# Designing a Minibinder for a GNAT Acetyltransferase Domain

An isoleucine on a target helix, with binder side chains gathered around it, was the landmark of this site. The target was an acetyltransferase (GNAT) domain-containing protein from Hyphomicrobiales, and the binder was an 81-residue helical minibinder. All structures and binding outcomes here came from computation, not experiment.

Target sequence: MTTPKIEPPCPIAAAHDRTPFGCGNPVLDDWLKQRALSSEGRSARTYVLCSGETVIGYYCLATGAEKRVGMPKKIRQGNPDPVPLIIIGRLAVDSRFHGQGLGAALLKDALTRAAAASEIVGARAVLVHAIDDKAVAFYAKAQFVEFPGGSRTMFLPIETLLAAISKE

Starting binder: DDELFQKMLQIVIDYAPFLIRLLEKGYLKNSKEALDAYEKMVESVKKMYKKSKEGNSEEYKSFLKEAQEYLEILKSIIKKQ

In silico complex, binder last:
Amino acid sequence: MTTPKIEPPCPIAAAHDRTPFGCGNPVLDDWLKQRALSSEGRSARTYVLCSGETVIGYYCLATGAEKRVGMPKKIRQGNPDPVPLIIIGRLAVDSRFHGQGLGAALLKDALTRAAAASEIVGARAVLVHAIDDKAVAFYAKAQFVEFPGGSRTMFLPIETLLAAISKE
Amino acid sequence: DDELFQKMLQIVIDYAPFLIRLLEKGYLKNSKEALDAYEKMVESVKKMYKKSKEGNSEEYKSFLKEAQEYLEILKSIIKKQ
Repeated sequence: MTTPKIEPPCPIAAAHDRTPFGCGNPVLDDWLKQRALSSEGRSARTYVLCSGETVIGYYCLATGAEKRVGMPKKIRQGNPDPVPLIIIGRLAVDSRFHGQGLGAALLKDALTRAAAASEIVGARAVLVHAIDDKAVAFYAKAQFVEFPGGSRTMFLPIETLLAAISKE
Repeated sequence: DDELFQKMLQIVIDYAPFLIRLLEKGYLKNSKEALDAYEKMVESVKKMYKKSKEGNSEEYKSFLKEAQEYLEILKSIIKKQ
């Protein structure tokens, strides 16, 4: 089977064909199809991975802040209240393209953008909500650490992210 | 103005992975020069953000102009590829 060239992630646009997308989670499928484009123009952005014009993966990146009192000690020390964060709101790959490292490629792109944004807005960590234990393992490989209490809320301190990028 | 800052912030965010991909593929002959221009653009946009929060319109405009100049330098380096 020959697939069209997979382009690097880019901002979502009307020309991108979202209709065939299916990642195995109907909430994530429906959000991409129904809400992602209309949600542009706020502090959140959606980036798509395409084969040709067809969307085969996406993630959302937003700036935000969370109350310091609920955070792990590593994030709370020396930081303002609320703590400024970069949030990866969603990350999904079409199930027909699983097993090809595309999730890791999406995450690498998201973290590159997060590092750039953090330099300007002073974010202290990248935050994700892992939807299941498989997602927890996925983010843990990228040095995300789960909040205490098993919530599957995970964070990557900005210093850790910047150190990893400078080695590469 | 907030709209101008958001535009420059988006440019910084979008250029980061683009430059990294060019470096990884070896498409950027003058990589040190390009990275230097990018870093200076980032610093100028960071100062725009700070001056916007302080309400200092004159310094904000100065850093906006500086950021735009570094963006043009970066674009020029990339076009030479």

In the starting model, binder Phe5, Leu9 and Val12 of helix 1 and Val45, Lys46 and Tyr49 of helix 2 surrounded that isoleucine, target Ile120. Farther along helix 1, Asp14, Arg21 and Glu24 formed salt bridges with target Arg113, Asp109 and Lys108, respectively. Each variant carried replacements in the binder and was compared with the baseline, the best design up to that point.

## The Ile120 patch and helix 1

Modelling placed Leu9→Phe + Tyr49→Val far below the baseline. Both original residues had packed against target Ile120, and Tyr49 also against Val121. No reliable pose emerged, perhaps because enlarging one side chain while shortening the other spoiled the fit around this nonpolar patch.

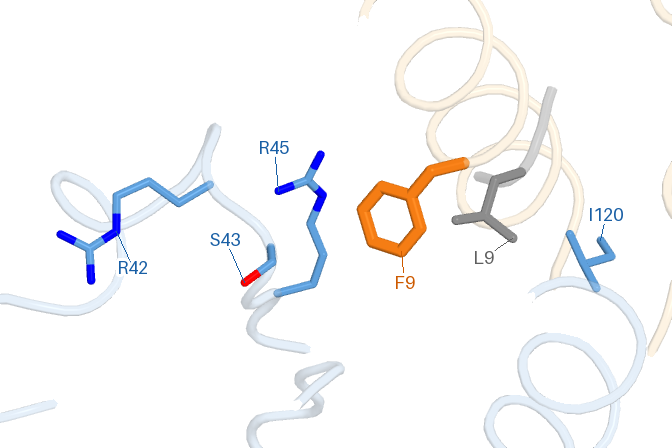
Leu9→Phe laid onto the earlier pose near target Arg45 and Ile120, with the old side chain gray, the new one orange and target residues blue. In every panel, a dashed line is a polar contact in that particular model; a bond that most other predictions lack is treated as absent in the text.

With Gln10→Tyr + Pro17→Ala, binding was expected to increase. Tyr10 gave up glutamine's hydrogen bonds to target Arg45 and Tyr47 but still lay against Arg45, while Ala17 kept the contact with Arg113 and lost that with Thr112. Binder Phe5, Leu9 and Lys46 gained contacts with target Val121, Ala117 and Glu119, respectively. Aromatic rings pair well with arginine, and removing proline may have regularized helix 1, though neither effect was isolated. This variant became the baseline.

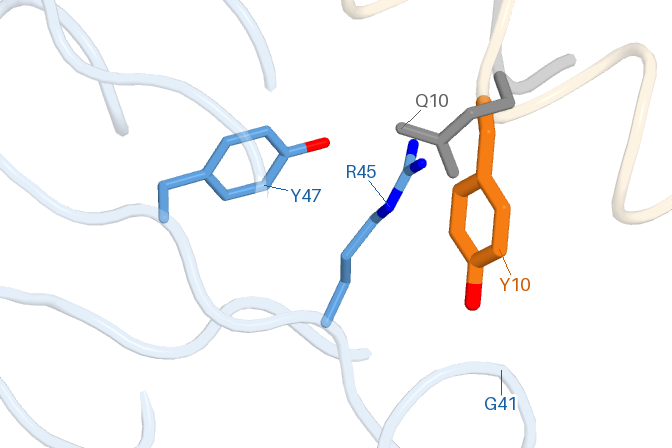
Gln10→Tyr beside target Gly41, Arg45 and Tyr47.

On evaluation, Leu9→Val + Ala17→Gly + Tyr38→Gly + Val42→Ala was predicted to bind far more weakly. Every replacement shrank a side chain: Leu9 had met target Ala117 and Ile120, Ala17 had met Arg113, Val42 had met Ile120, and Tyr38 had grazed Ala116. Lost packing and helix-weakening glycines could explain why no pose was dependable.

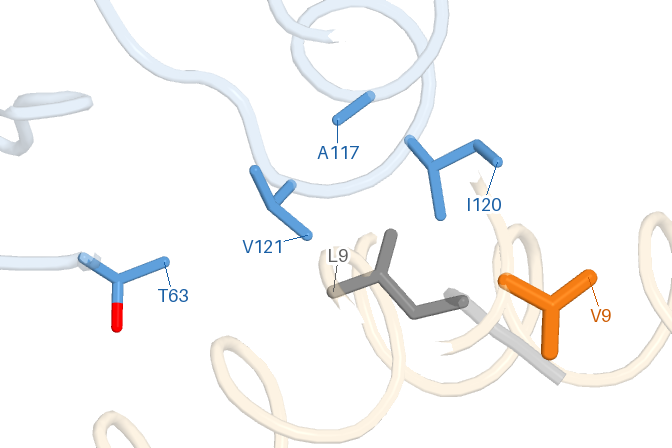
Leu9→Val near target Ala117, Ile120 and Val121.

## The binder's loop and helix 3

If Asn30→Lys + Phe63→Tyr were adopted, the baseline would be much the better binder, according to the prediction. Neither the loop position nor the helix 3 position touched the target consistently, before or after. The pose shifted, but the contacts did not explain why.

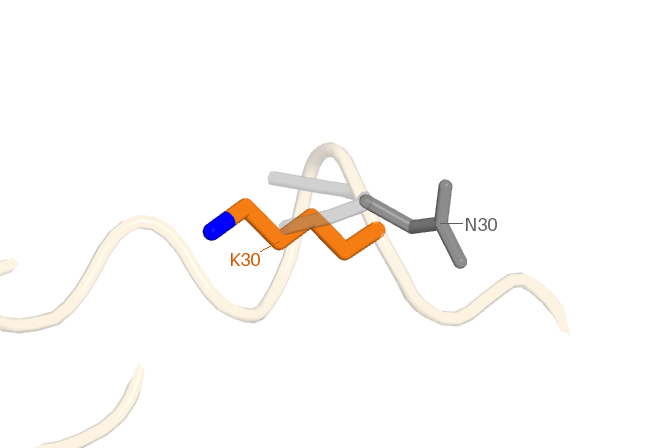
Asn30→Lys, with no target residue close enough to be drawn.

## The ends of helix 1

For Arg21→Tyr + Glu24→Arg + Tyr49→Phe + Glu59→Met, the interface was predicted to bind far worse, and its pose was uncertain. The variant removed Arg21's salt bridge to target Asp109 and the hydroxyl of Tyr49, which sat against target Ile120 and Val121. Glu24 had been near the like-charged target Glu168, and Glu59 had no steady contact. No single cause could be assigned.

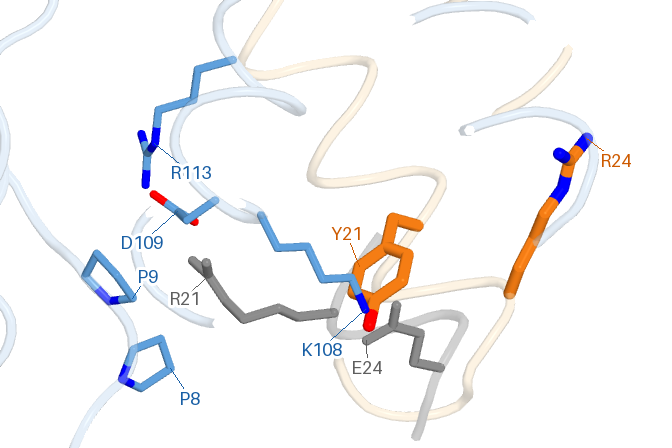
Arg21→Tyr and Glu24→Arg laid onto the earlier pose near target Pro8, Lys108, Asp109 and Arg113.

Gln6→Met + Lys7→Asp + Arg21→Tyr + Val42→Ala improved predicted affinity. Met6 made a new contact with target Arg42, while Asp7 had no steady partner. Tyr21 still rested on target Pro8, shedding the Asp109 salt bridge but also a possible repulsion from Arg113. Ala42 only brushed target Ile120, and binder Lys46 left Glu119. All four replacements were carried forward, showing that Tyr21 and Ala42 were tolerable in this company.

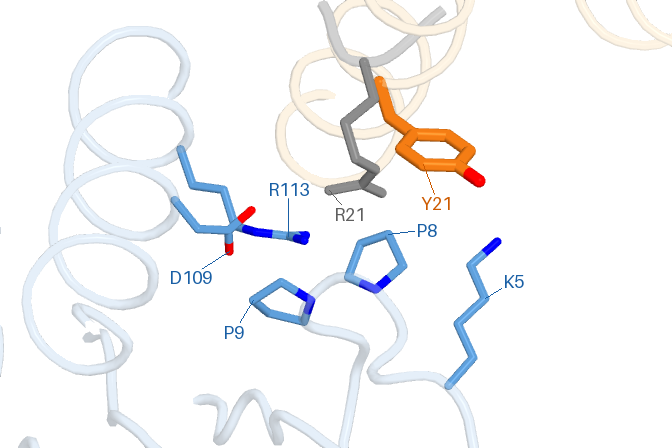
Arg21→Tyr beside target Pro8, Asp109 and Arg113.

## The face toward Arg45, Tyr47 and Arg113

The calculation put Asp14→Asn + Tyr21→Trp + Glu24→Arg + Tyr38→Ser well beneath the new baseline, without a trustworthy pose. Asp14 had bridged target Arg45 and Arg113 and hydrogen-bonded to Tyr47, so neutralizing it was a plausible cause. The variant also broke Glu24's salt bridge to target Lys108, put a larger ring by Pro8 and a smaller residue by Ala116.

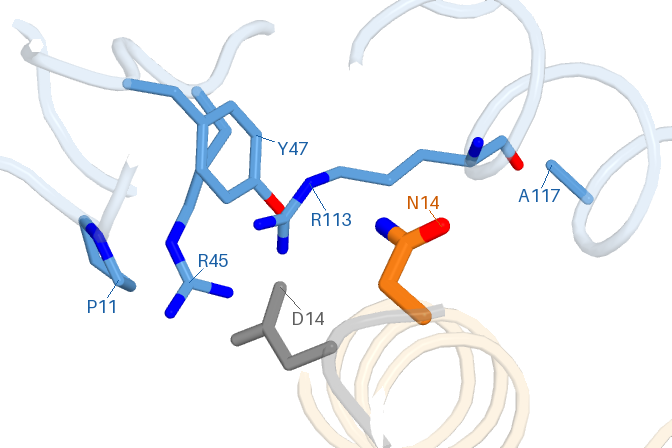
Asp14→Asn laid onto the earlier pose among target Arg45, Tyr47 and Arg113.

Once Glu3→Gln + Met6→Gln + Ile13→Lys + Asp14→Trp was introduced, expected binding fell sharply, and the binder found no settled position. Glu3 had formed a salt bridge with target Arg42, which Met6 also touched. Ile13 had nestled against target Arg113, Ala116 and Ala117. A lysine there, with the neighboring carboxylate gone, probably suited this arginine-rich surface poorly.

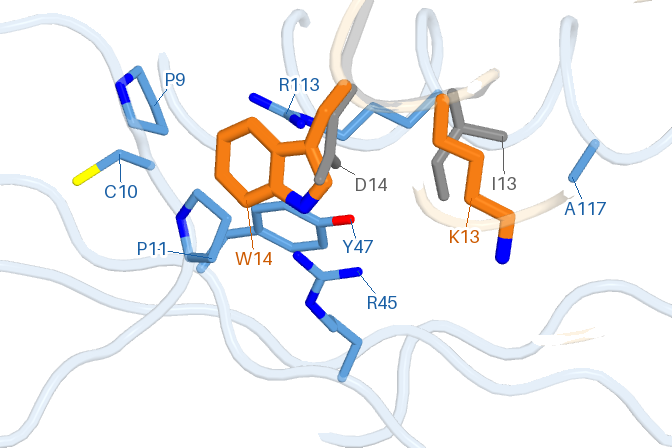
Asp14→Trp and Ile13→Lys laid onto the earlier pose near target Arg45, Tyr47, Arg113 and Ala117.

Evaluated next, Leu4→Glu + Ile13→Gln + Ala42→Lys + Lys61→Glu bound far more weakly in the model. Leu4 and Lys61 had made no lasting target contact. The lack of a credible pose more likely reflected polar glutamine against target Ala116 and Ala117, or charged lysine beside Ile120.

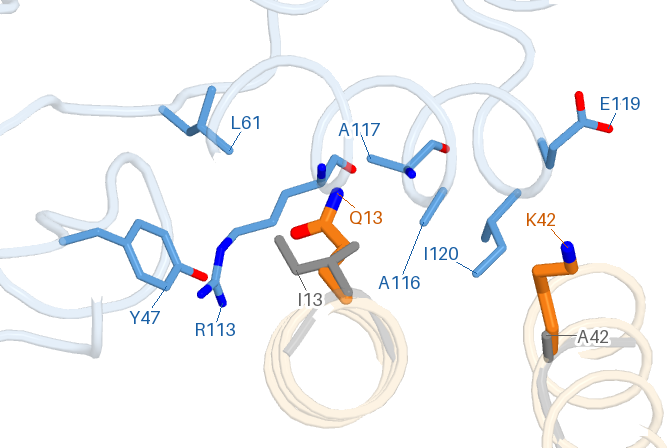
Ile13→Gln and Ala42→Lys laid onto the earlier pose near target Ala116, Ala117 and Ile120.

Adopting Leu9→Met + Asp14→Glu + Tyr38→Phe + Tyr49→Trp would have left the baseline far ahead in predicted binding. Each replacement was chemically conservative, yet no clear pose survived. Glutamate's extra length may have misplaced the charge between target Arg45 and Arg113, or methionine and tryptophan may have fitted badly around Ile120.

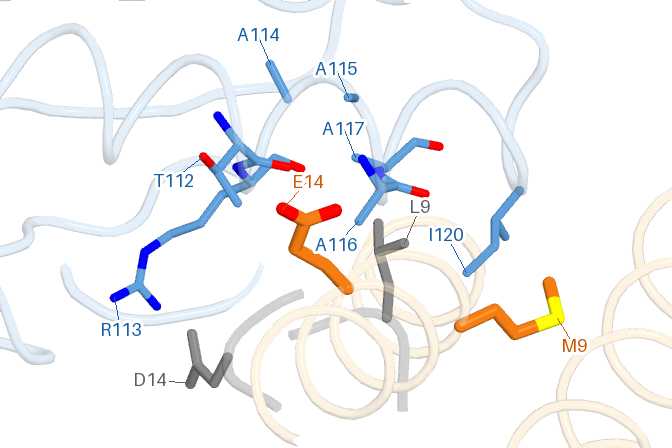
Asp14→Glu and Leu9→Met laid onto the earlier pose near target Arg113, Ala117 and Ile120.

For Leu9→His + Tyr10→Lys + Asp14→Pro + Tyr38→Met, computed binding was much worse, with no dependable pose. Tyr10 had lain against target Arg45 and hydrogen-bonded to the Arg42 backbone, where lysine would bring like charges together. Proline removed the Asp14 salt bridges and could have distorted helix 1, while histidine brought polarity to target Ala117 and Ile120.

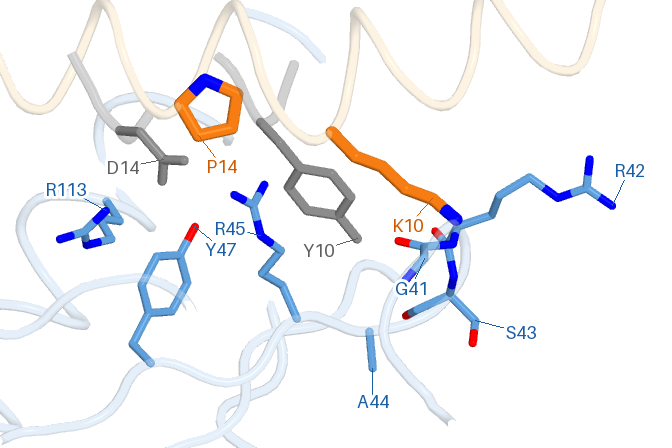
Tyr10→Lys and Asp14→Pro laid onto the earlier pose near target Arg42, Arg45, Tyr47 and Arg113.

Asp14→Asn + Tyr27→Gln + Ala37→Val + Leu71→Ala weakened predicted affinity, though less drastically. Asn14 hydrogen-bonded to target Tyr47 and Arg113 but could form no salt bridges. Binder Met6 and Tyr10 picked up target Ser43, while Val12 and Tyr49 slipped off Ile120. Since the other replaced positions had no steady target contact, the missing charge was the likeliest cause, although effects on the fold remained possible.

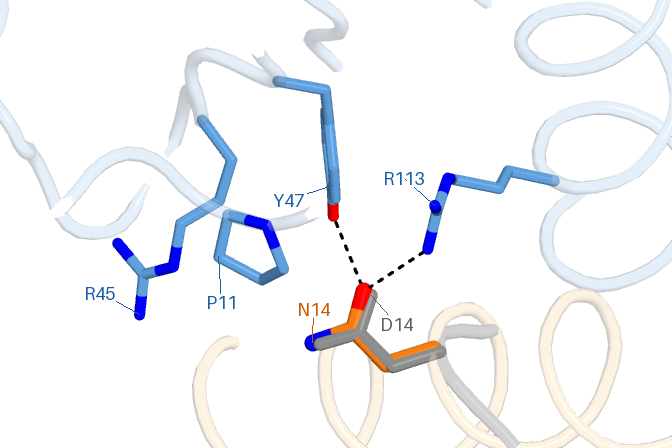
Asp14→Asn among target Arg45, Tyr47 and Arg113.

Modelling ranked Tyr10→Met + Asp14→Trp + Tyr38→Phe + Tyr49→Ile far below the baseline and yielded no reliable pose. The variant lost the ring against target Arg45, the carboxylate between the arginines and the ring over Ile120 and Val121. Both the charged and nonpolar regions probably suffered.

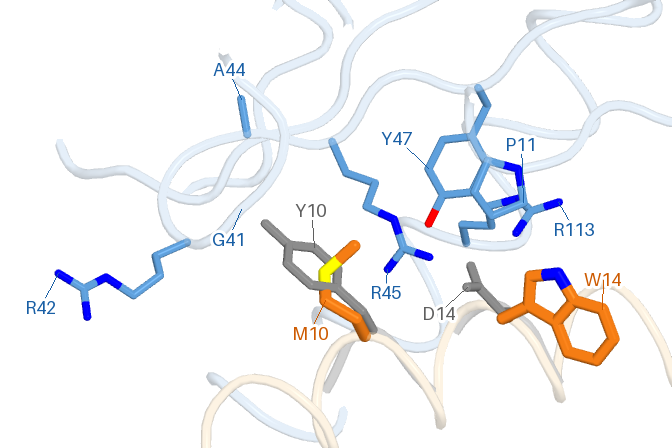
Asp14→Trp and Tyr10→Met laid onto the earlier pose near target Arg45, Tyr47 and Arg113.

## The rim at Lys108 and Thr112

With Ile20→Ser + Glu24→Arg + Ser44→Ala + Glu58→Lys, binding was expected to rise. The contacts did not account for this: Ser20 only skimmed target Thr112, where isoleucine had packed, and Arg24 traded the salt bridge with target Lys108 for a nearby like charge. Positions 44 and 58 made no steady contact, although alanine might have stabilized helix 2. This variant became the baseline.

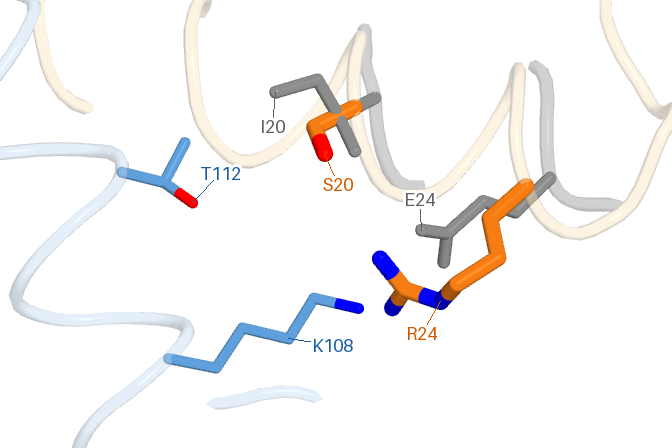
Glu24→Arg and Ile20→Ser beside target Lys108 and Thr112.

## The helix bearing Ala117, Ile120 and Val121

On evaluation, Phe5→Asp + Tyr49→Glu was predicted to bind much more weakly. Both rings had covered target Ile120 and Val121. Burying carboxylates against nonpolar side chains is costly, which probably explained the absence of a convincing pose.

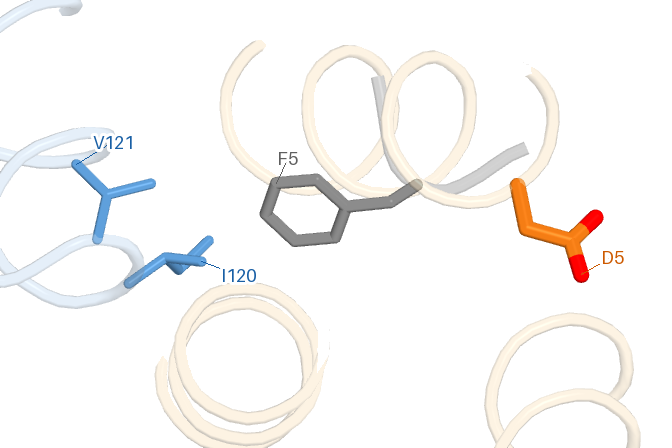
Phe5→Asp laid onto the earlier pose beside target Ile120 and Val121.

Had Ile13→Phe + Lys46→Gln gone ahead, the baseline would have remained by far the stronger predicted binder. The pose became uncertain. Phenylalanine may have been too bulky for Ile13's place against target Arg113, Ala116 and Ala117, though Lys46's contact with Ile120 was also at stake.

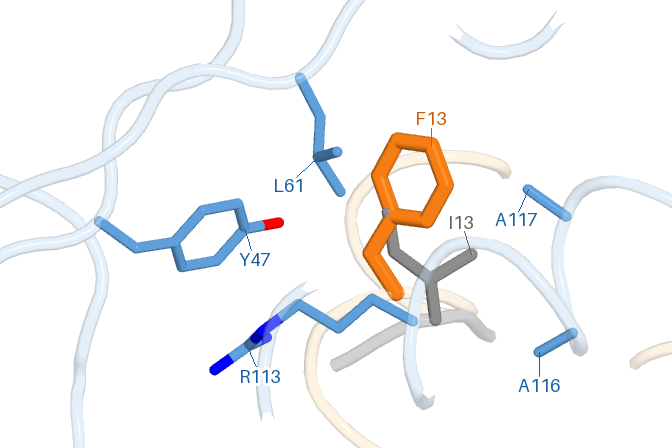
Ile13→Phe near target Tyr47, Leu61, Arg113, Ala116 and Ala117.

For Phe5→Tyr + Tyr10→Arg + Tyr21→Phe + Lys46→Leu, the modelled interface bound far worse and had no secure pose. Arg10 would have faced target Arg45, suggesting repulsion. The variant also added a hydroxyl near target Ile120 and Val121, removed one near Pro8, and changed another Ile120 contact at binder position 46.

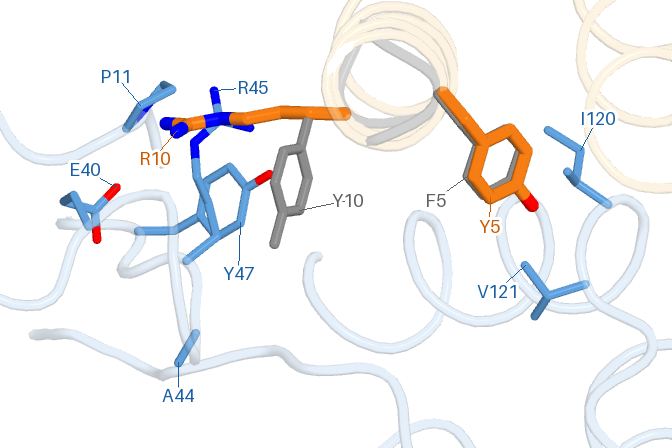
Tyr10→Arg and Phe5→Tyr laid onto the earlier pose near target Arg45, Tyr47, Ile120 and Val121.

## What the target wants from a binder

The best design combined Gln6→Met, Lys7→Asp, Gln10→Tyr, Pro17→Ala, Ile20→Ser, Arg21→Tyr, Glu24→Arg, Val42→Ala, Ser44→Ala and Glu58→Lys. It was predicted to bind far better than the start, with a confidently modelled interface.

Final binder: DDELFMDMLYIVIDYAAFLSYLLRKGYLKNSKEALDAYEKMAEAVKKMYKKSKEGNSKEYKSFLKEAQEYLEILKSIIKKQ

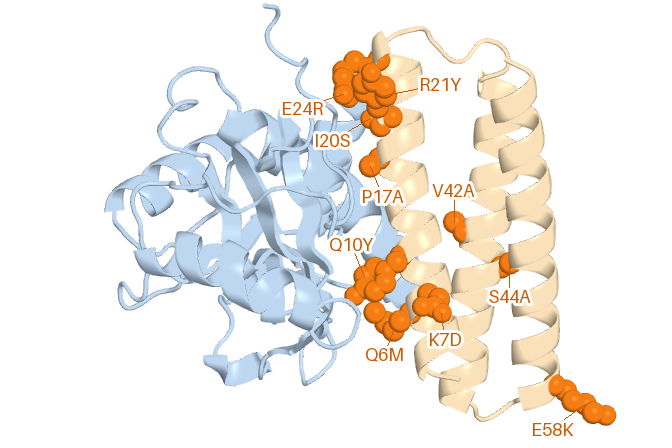
The final complex, with the target pale blue, the binder pale orange and side chains that differ from the start shown as orange spheres.

Because replacements always came in groups, the preferences at individual positions remained inferences. The predictions favored a closely fitted, largely nonpolar cover for target Ile120 and Val121, built from binder Phe5, Leu9, Val12, Val45, Tyr49 and the chain of Lys46. They favored a branched aliphatic residue, Ile13, against target Ala116 and Ala117, and a short carboxylate, Asp14, linking target Arg45, Tyr47 and Arg113. Around these, they favored tyrosines at binder positions 10 and 21, against target Arg45 and Pro8, and a small helix-forming residue, Ala17, against Arg113.

The salt bridges to target Lys108 and Asp109 appeared dispensable. The predictions argued against positive charge at binder positions 10 and 13, loss of the charge at 14, polar groups pressed against target Ile120, and changes of size or shape at binder positions 9, 13 and 49.